Client: Which surface does the binder cover? The target is a bacterial Tox-ART-HYD1 domain-containing protein, and the binder is a 91-residue minibinder.

Target sequence: MGGDTGKQSLYHYTNEKGANGIFDSNQLNPSLKANNPKDVRYGDGQYLSDIAPETKTPAQLAKQFINVPNKYKYTHYVEIDVSGLEVIKGRDGVFVIPNETALDLIGRIVRSGKVGGK

Starting binder sequence: SRRMRRLIRALIRGARRLMRFLRRQRPSSEIRRMLRLLRNIRRILEYMLRTGATNNLMFNFRQQVDRLIEAAIFPEMDEFIRMMQELLRMQ

Predicted starting complex, target first:
């Protein structure tokens, strides 16, 4: 598997409070099965998506991620450079970085904003 | 560049001085937030010295600068803020 040394990025979707927490700590906490066994389906880690924030509304993202349209849960995004990290595909639109601890985001935040925002 | 690296080093020294100043203040959630933001800024600047000021690091730096400006309540922080804004203009 040679060749592709280009940038690789994925998106973390969250609400405003979650986004503020990420920027205040400069870390992304893992989702842990011990804390949320129903929602952590692909192991402990940072859950990310390849779905770009320009392509779906918050309700569409919630339908994709939790199968319940909700316009309040996925209102903000952080685009994260995952180069050099182990990334496992869980299903279409859902990827996991296996991890039991926080991911340090220094040097990895590409952009951020509101889904559908100005 | 040599000018950018000199500014980054001065900012790292400034961040350390401000953290010492803030630790002398009466503890509060506001002080703790300012200290956390300054630590983030110092770490980003140190990383810039090792790797250069990549676009990702400059974005991360701008985010932390904006948050520190929002949180800042002491005039002692004004010069440090101006120097951070100077670094942002060098992009």
């Amino acid at each position: 598997m040679g060749g592709d040394t280009g940038k690789q990025s994925l998106y973390h979707y969250t609400n405003e409070k979650g986004a503020n927490g990420i920027f205040d700590s400069n870390q992304l906490n893992p989702s842990l099965k011990a804390n949320n066994p129903k929602d952590v389906r692909y192991g402990d880690g940072q859950y990310l998506s390849d779905i770009a924030p320009e392509t779906k509304t918050p309700a569409q993202l919630a339908k994709q991620f939790i199968n319940v349209p909700n316009k309040y849960k996925y209102t903000h995004y952080v685009e994260i450079d995952v180069s050099g990290l182990e990334v496992i595909k869980g299903r279409d639109g859902v990827f996991v970085i296996p991890n039991e601890t926080a991911l340090d985001l220094i040097g990895r935040i590409v952009r951020s904003g509101k889904v559908g925002g100005k | 560049s040599r000018r950018m690296r000199r500014l980054i080093r001065a900012l790292i020294r400034g961040a350390r001085r401000l953290m010492r100043f803030l630790r002398r203040q009466r503890p509060s959630s506001e002080i703790r937030r300012m200290l956390r933001l300054l630590r983030n800024i110092r770490r980003i600047l140190e990383y810039m010295l090792r790797t250069g000021a990549t676009n990702n690091l400059m974005f991360n730096f701008r985010q932390q600068v904006d948050r520190l400006i929002e949180a800042a309540i002491f005039p002692e922080m004004d010069e440090f803020i101006r120097m951070m804004q100077e670094l942002l203009r060098m992009q």

Consultant: It covers two neighbouring stretches of the target. One is a helix bearing Asn20, Phe23 and Asp24, followed by loop residue Asn26. The other runs from a loop containing Asp104, Ile106, Gly107 and Ile109 into a strand at Val110, Arg111 and Ser112. The binder meets them with its second and third helices. Every structure and effect here comes from a structure prediction model, with no binding measurements behind it.

Client: With the starting binder as parent, what do p.Ala15Ser and p.Glu30Thr do together?

Consultant: Predicted affinity is essentially unchanged. Binder positions 15, in the first helix, and 30, in the second, make no steady contact with the target before or after mutation, which probably explains why adding hydroxyl groups and removing a charge matter so little. The parent stays.

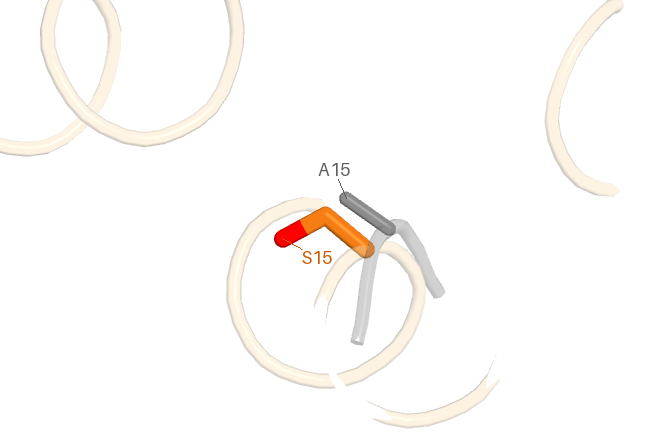
The p.Ala15Ser site, with no target residue near enough to draw; close-ups show the old side chain in gray, the new one in orange and target residues in blue. The close-ups each come from a single predicted structure, whose polar contacts are dashed; some don't hold up in repeat predictions, and the text doesn't count them.

Client: What about p.Arg33Val?

Consultant: This mutant has about the same predicted affinity as the parent, which is retained. Arg33, in the binder's second helix, forms a salt bridge with target Asp24, whereas the short, uncharged valine makes no steady contact. Binder Arg67 also loses its bridge to Asp24, while binder Phe59 and Asn60 gain packing on target Ser112 and Ile109, respectively. The gains may offset the losses.

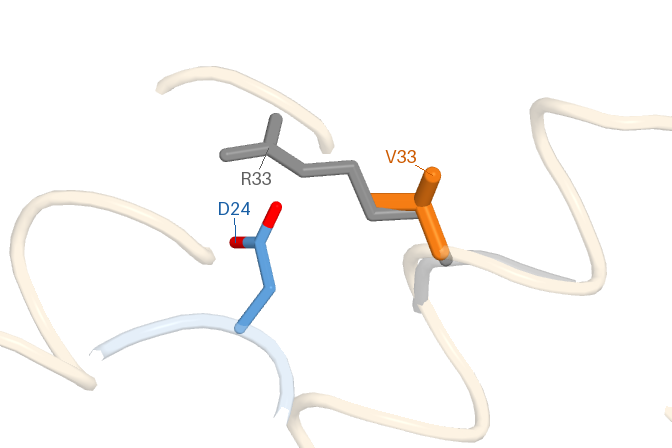
Binder mutation p.Arg33Val beside target Asp24.

Client: And p.Phe59Tyr?

Consultant: Predicted affinity is much higher. In the binder's third helix, Phe59 lies against target Ile109, Val110 and Arg111. Tyrosine keeps that packing and adds hydrogen bonds to the backbone and side chain of target Ser112. The likely advantage is that the ring still covers the same surface while its new hydroxyl finds polar partners. Elsewhere, binder Asn40 gains a hydrogen bond to the backbone of target Phe23, and binder Asn56 and Leu57 gain packing on the target loop. This mutant becomes the parent.

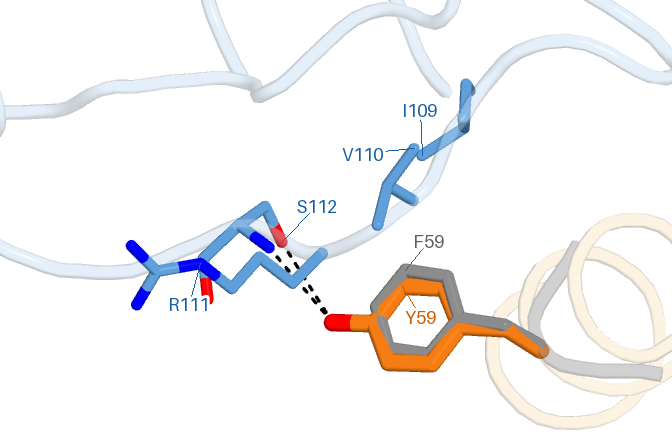
Binder mutation p.Phe59Tyr with target Ile109, Val110, Arg111 and Ser112.

Client: How does p.Arg43Lys fare alongside p.Leu57Pro?

Consultant: The pair lowers predicted affinity and is dropped. Arg43, in the binder's second helix, forms a salt bridge with target Asp104 and packs on Ile106; lysine keeps only the packing. Leu57, in the third helix, rests on target Ile106 and Gly107, and proline loses both. Proline also lacks the backbone NH that helices use for hydrogen bonding. This mutant alone cannot tell us which mutation is responsible.

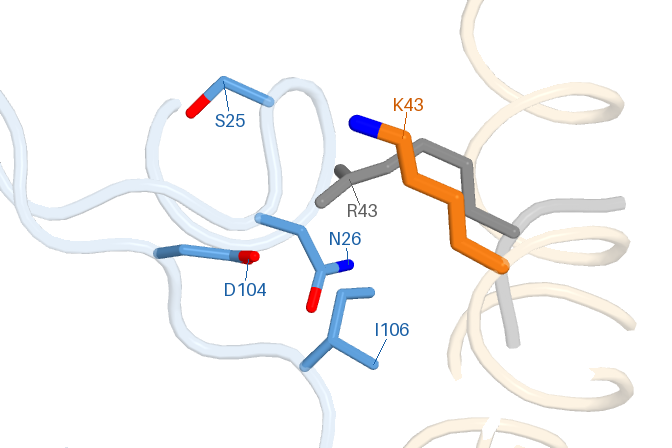
Binder mutation p.Arg43Lys with target Asp104 and Ile106, near Ser25 and Asn26.

Client: What happens with p.Arg67Gln?

Consultant: Predicted affinity is far lower, so the parent stands. Arg67, in the binder's third helix, hydrogen-bonds to target Asn20 and lies against Phe23. Glutamine is shorter and neutral, and may be a poor match for a helix face that includes acidic Asp24. That is an inference from the parent's contacts, since the mutant cannot be placed on the target with confidence.

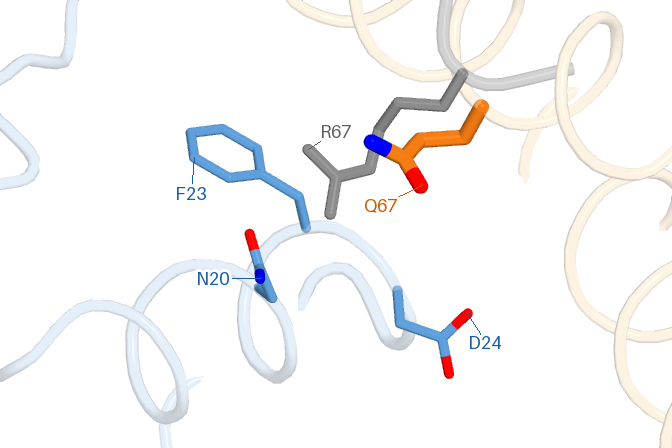
Binder mutation p.Arg67Gln with target Asn20, Phe23 and Asp24.

Client: Suppose p.Arg43Phe is combined with p.Tyr59Gln?

Consultant: There is a large fall in predicted affinity, and neither mutation is kept. Phenylalanine cannot reproduce binder Arg43's salt bridge to target Asp104, and glutamine lacks the ring that binder Tyr59 lays across target Ile109 through Arg111. No reliable arrangement of the complex emerges, so the new contacts are unknown, as is each mutation's share of the loss.

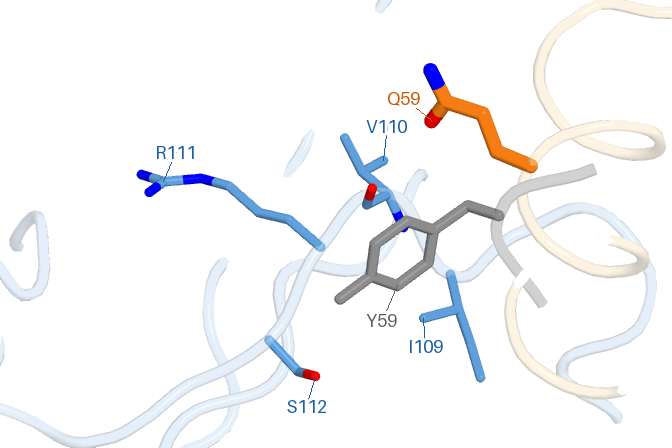
Binder mutation p.Tyr59Gln with target Ile109, Val110, Arg111 and Ser112.

Client: What does p.Arg43Lys do by itself?

Consultant: Predicted affinity is lower than the parent's, so the arginine stays. Lysine again packs on target Ile106 without bridging to Asp104, and binder Asn60 loses a hydrogen bond to the Ile106 backbone. Positive charge alone seems insufficient: arginine's longer reach and broad guanidinium group probably suit this carboxylate better. The earlier pairing's decline therefore need not have come from proline.

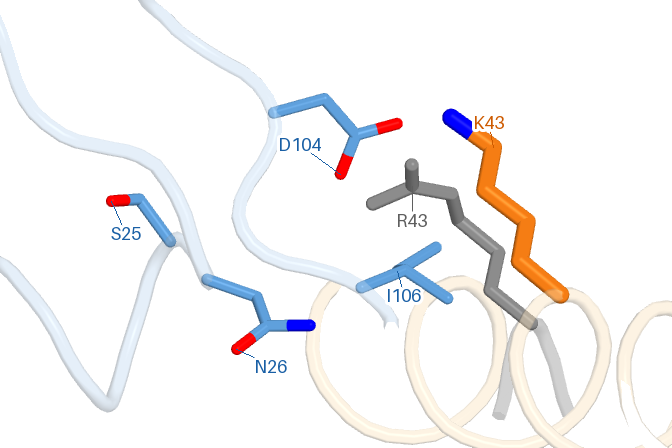
The single binder mutation p.Arg43Lys with target Asp104 and Ile106.

Client: And p.Arg43Thr?

Consultant: With threonine, predicted affinity is much lower, and the parent is unchanged. It still touches target Ile106 but has neither the charge nor the length for a salt bridge with Asp104. The contacts that binder Asn40, Asn56 and Leu57 gained alongside Tyr59 also disappear. Touching Ile106 is apparently no substitute for the rest of what arginine does.

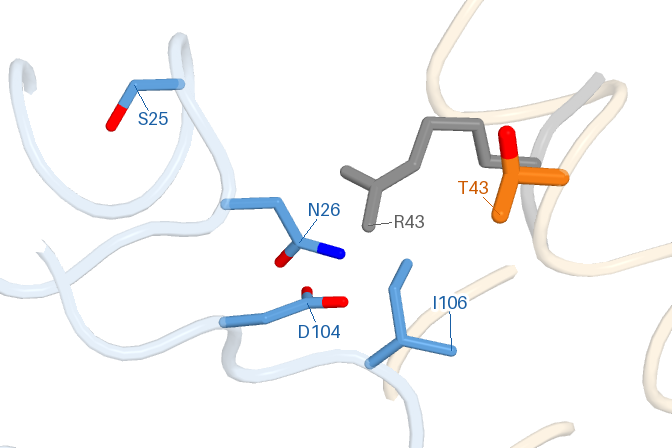
Binder mutation p.Arg43Thr with target Asp104 and Ile106.

Client: How about p.Arg43Phe without a second mutation?

Consultant: It too gives far lower predicted affinity and is set aside. The position of the binder on the target is uncertain, leaving no new contacts to interpret. A rigid, nonpolar ring offers target Asp104 no charge partner and may fit awkwardly beside Ile106. Because this mutation is so costly alone, its earlier pairing says little about glutamine at binder position 59.

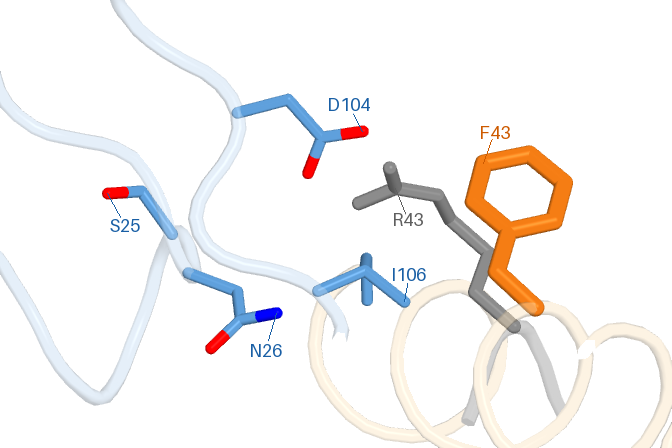
Binder mutation p.Arg43Phe with target Asp104 and Ile106.

Client: What is the effect of p.Asn56Phe?

Consultant: Predicted affinity ends up much lower, so Asn56 remains. From the binder's third helix, it hydrogen-bonds to the backbone of target Gly107 and packs on Ile109 and Val110. Phenylalanine cannot make that side-chain hydrogen bond and keeps only the Val110 contact. Binder Leu57 and Asn60 also lose their contacts with target Ile106. A compact polar group probably suits this exposed backbone better than a bulky ring.

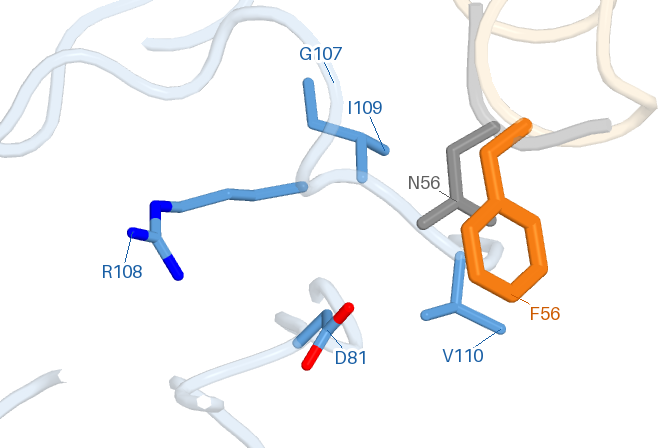
Binder mutation p.Asn56Phe with target Gly107, Arg108, Ile109, Val110 and Asp81.

Client: What comes of p.Asp66Arg with p.Ile69Ala?

Consultant: Together they give higher predicted affinity. Both positions are in the binder's third helix, and neither makes steady contact with the target before or after mutation, so the contacts do not explain the gain. The charge reversal or alanine's preference for helices might contribute, but neither mutation can be credited separately. Both join Tyr59 in the new parent.

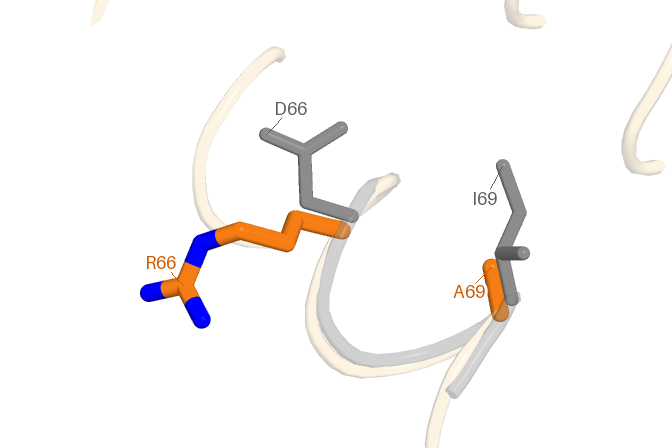
Binder mutations p.Asp66Arg and p.Ile69Ala, with no target residue near enough to draw.

Client: How does p.Asn60Thr compare with that parent?

Consultant: Its predicted affinity is far lower, and it is not carried forward. Asn60, in the binder's third helix, hydrogen-bonds to target Asn26, while threonine only grazes Asn26 and Ile109. Both side chains are polar, but threonine's hydroxyl sits closer to the backbone and probably cannot reach as the amide does.

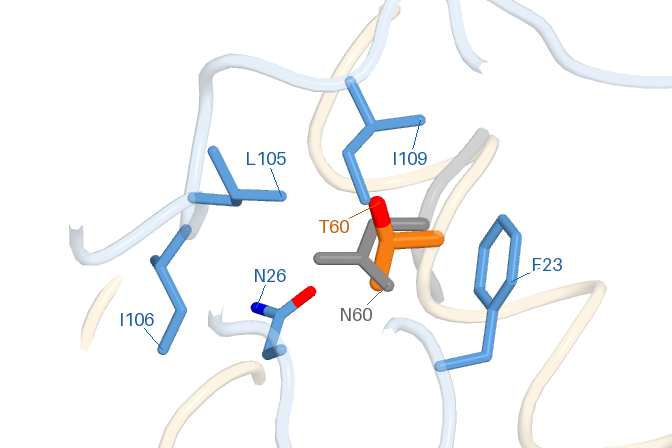
Binder mutation p.Asn60Thr with target Phe23, Asn26, Ile106 and Ile109.

Client: And p.Arg33Leu?

Consultant: Here predicted affinity is lower, leaving the parent in place. Leucine retains binder Arg33's packing on target Asp24 but loses the salt bridge. Binder Asn56 also loses its Gly107 hydrogen bond and Ile109 packing on the target, despite new packing elsewhere. Valine removed the same bridge without a clear cost in the starting binder, so the bridge alone is an incomplete explanation; its value may depend on the surrounding interface.

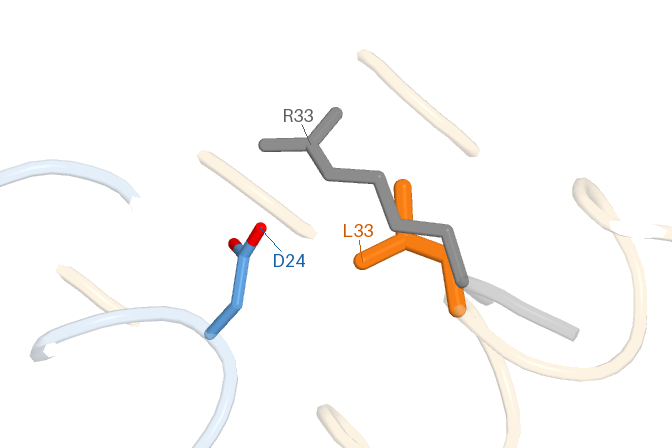
Binder mutation p.Arg33Leu beside target Asp24.

Client: What about p.Leu57Val together with p.Arg67Ser?

Consultant: Much lower predicted affinity rules this pair out as a parent. Valine preserves binder Leu57's contact with target Gly107. Serine loses everything binder Arg67 provides in this parent: the hydrogen bond to target Asn20, packing on Phe23 and a salt bridge with Asp24. Given the glutamine result, position 67 is the likelier cause, although valine may contribute.

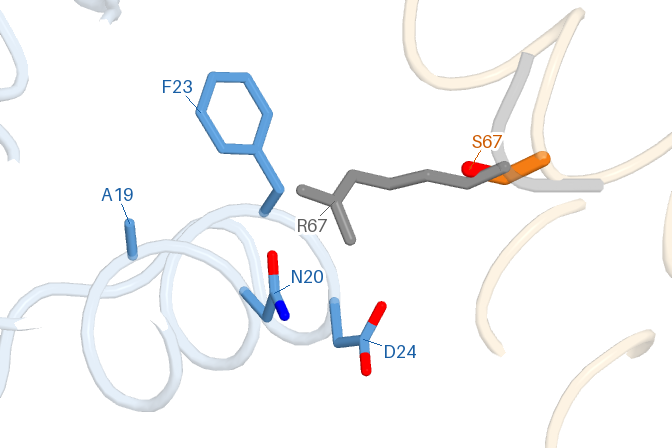
Binder mutation p.Arg67Ser with target Ala19, Asn20, Phe23 and Asp24.

Client: And p.Leu57Ile with p.Arg67Ala?

Consultant: Predicted affinity is again far lower, and the parent keeps both its residues. Isoleucine at binder position 57 only brushes target Ile106 and Gly107. Alanine at 67 still touches target Phe23 but offers nothing polar to Asn20 or Asp24, and binder Asn56 loses its hydrogen bond to target Gly107. The effects cannot be separated, though they fit a preference for a long, charged side chain at 67.

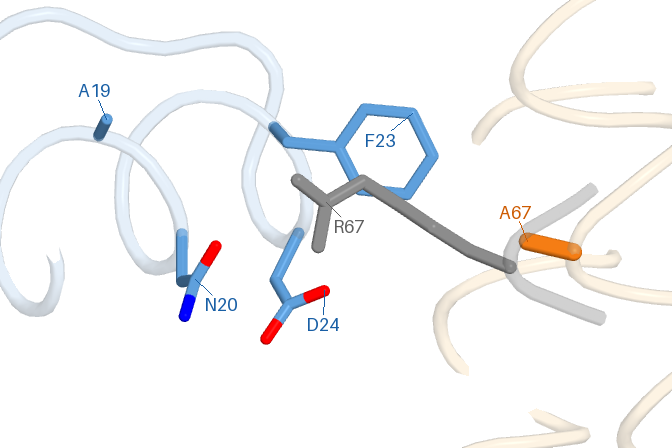
Binder mutation p.Arg67Ala with target Ala19, Asn20, Phe23 and Asp24.

Client: What follows from p.Arg33Asn plus p.Arg43Gly?

Consultant: The double mutant has lower predicted affinity and is not adopted. Neither new residue contacts the target steadily, so their salt bridges to Asp24 and Asp104 go, along with position 43's packing on Ile106. However, binder Arg36 picks up a salt bridge with target Asp24, and binder Asn56 gains a hydrogen bond to target Asp81. These might explain why the decline is milder than with threonine or phenylalanine at 43, though the parent also differs.

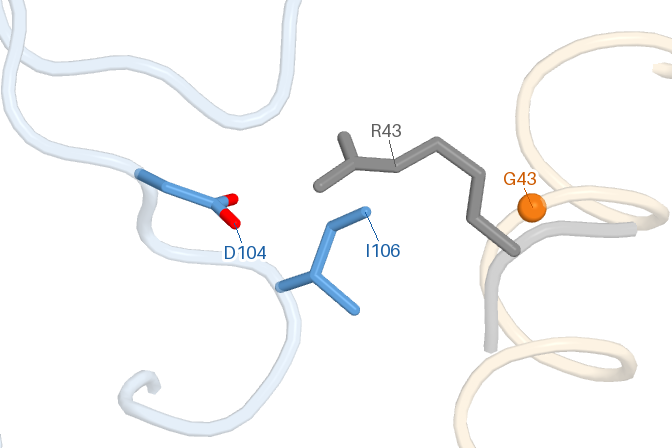
Binder mutation p.Arg43Gly with target Asp104 and Ile106.

Client: How do p.Asn40His and p.Asn60Thr behave together?

Consultant: They leave predicted affinity lower than the parent's, so neither is kept. Asn40, in the binder's second helix, hydrogen-bonds to the backbones of target Phe23 and Asp24 and packs on Asn26. Histidine keeps the Asp24 bond and packs on Asp24 and Ser25 instead. Binder Thr60 again misses the hydrogen bond to target Asn26. The decline is smaller than for p.Asn60Thr alone, suggesting that histidine partly compensates, but its effect without threonine is unknown.

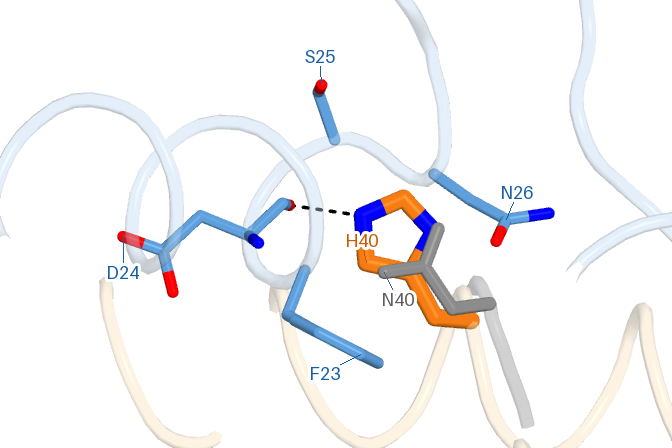
Binder mutation p.Asn40His with target Phe23, Asp24, Ser25 and Asn26.

Client: Which design comes out best overall?

Consultant: The one carrying p.Phe59Tyr, p.Asp66Arg and p.Ile69Ala. Its predicted affinity is much higher than the starting binder's, and its interface is modelled with confidence.

Final binder sequence: SRRMRRLIRALIRGARRLMRFLRRQRPSSEIRRMLRLLRNIRRILEYMLRTGATNNLMYNFRQQVRRLAEAAIFPEMDEFIRMMQELLRMQ

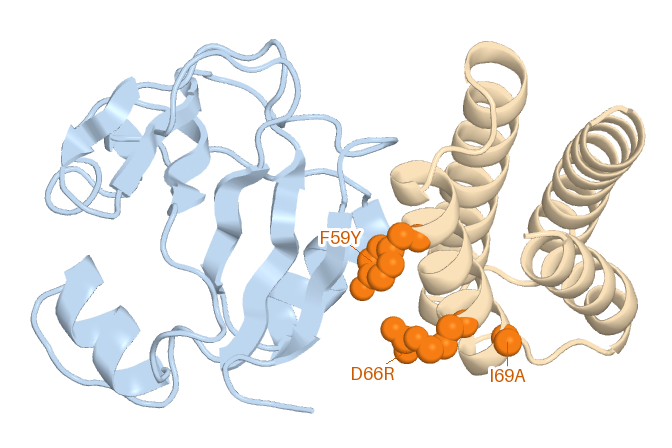
The final complex, with the target in pale blue, the binder in pale orange and side chains that differ from the start as orange spheres.

Client: So what does this target want from a binder?

Consultant: The predictions favor tyrosine at binder position 59, its ring against target Ile109 through Arg111 and its hydroxyl available to Ser112. They favor arginine at 43, spanning target Ile106 and Asp104, and at 67, meeting target Asn20, Phe23 and Asp24. Compact amides suit positions 56 and 60, where asparagines hydrogen-bond to the target's Gly107 backbone and Asn26.

Around these, the binder's Ile44, Tyr47 and Leu57 cover target Ile106 and Gly107, while its Asn40, Gln63 and Gln64 engage Phe23, though none is tested alone. Binder Arg33 is worth keeping on more mixed evidence, and Arg66 with Ala69 is favored as a pair for reasons the contacts leave open.

The predictions argue against shortening or neutralizing Arg43 or Arg67, including lysine at 43, and against phenylalanine at 56 or threonine at 60. They favor side chains that pack closely while placing a polar group within reach of a particular partner on the target.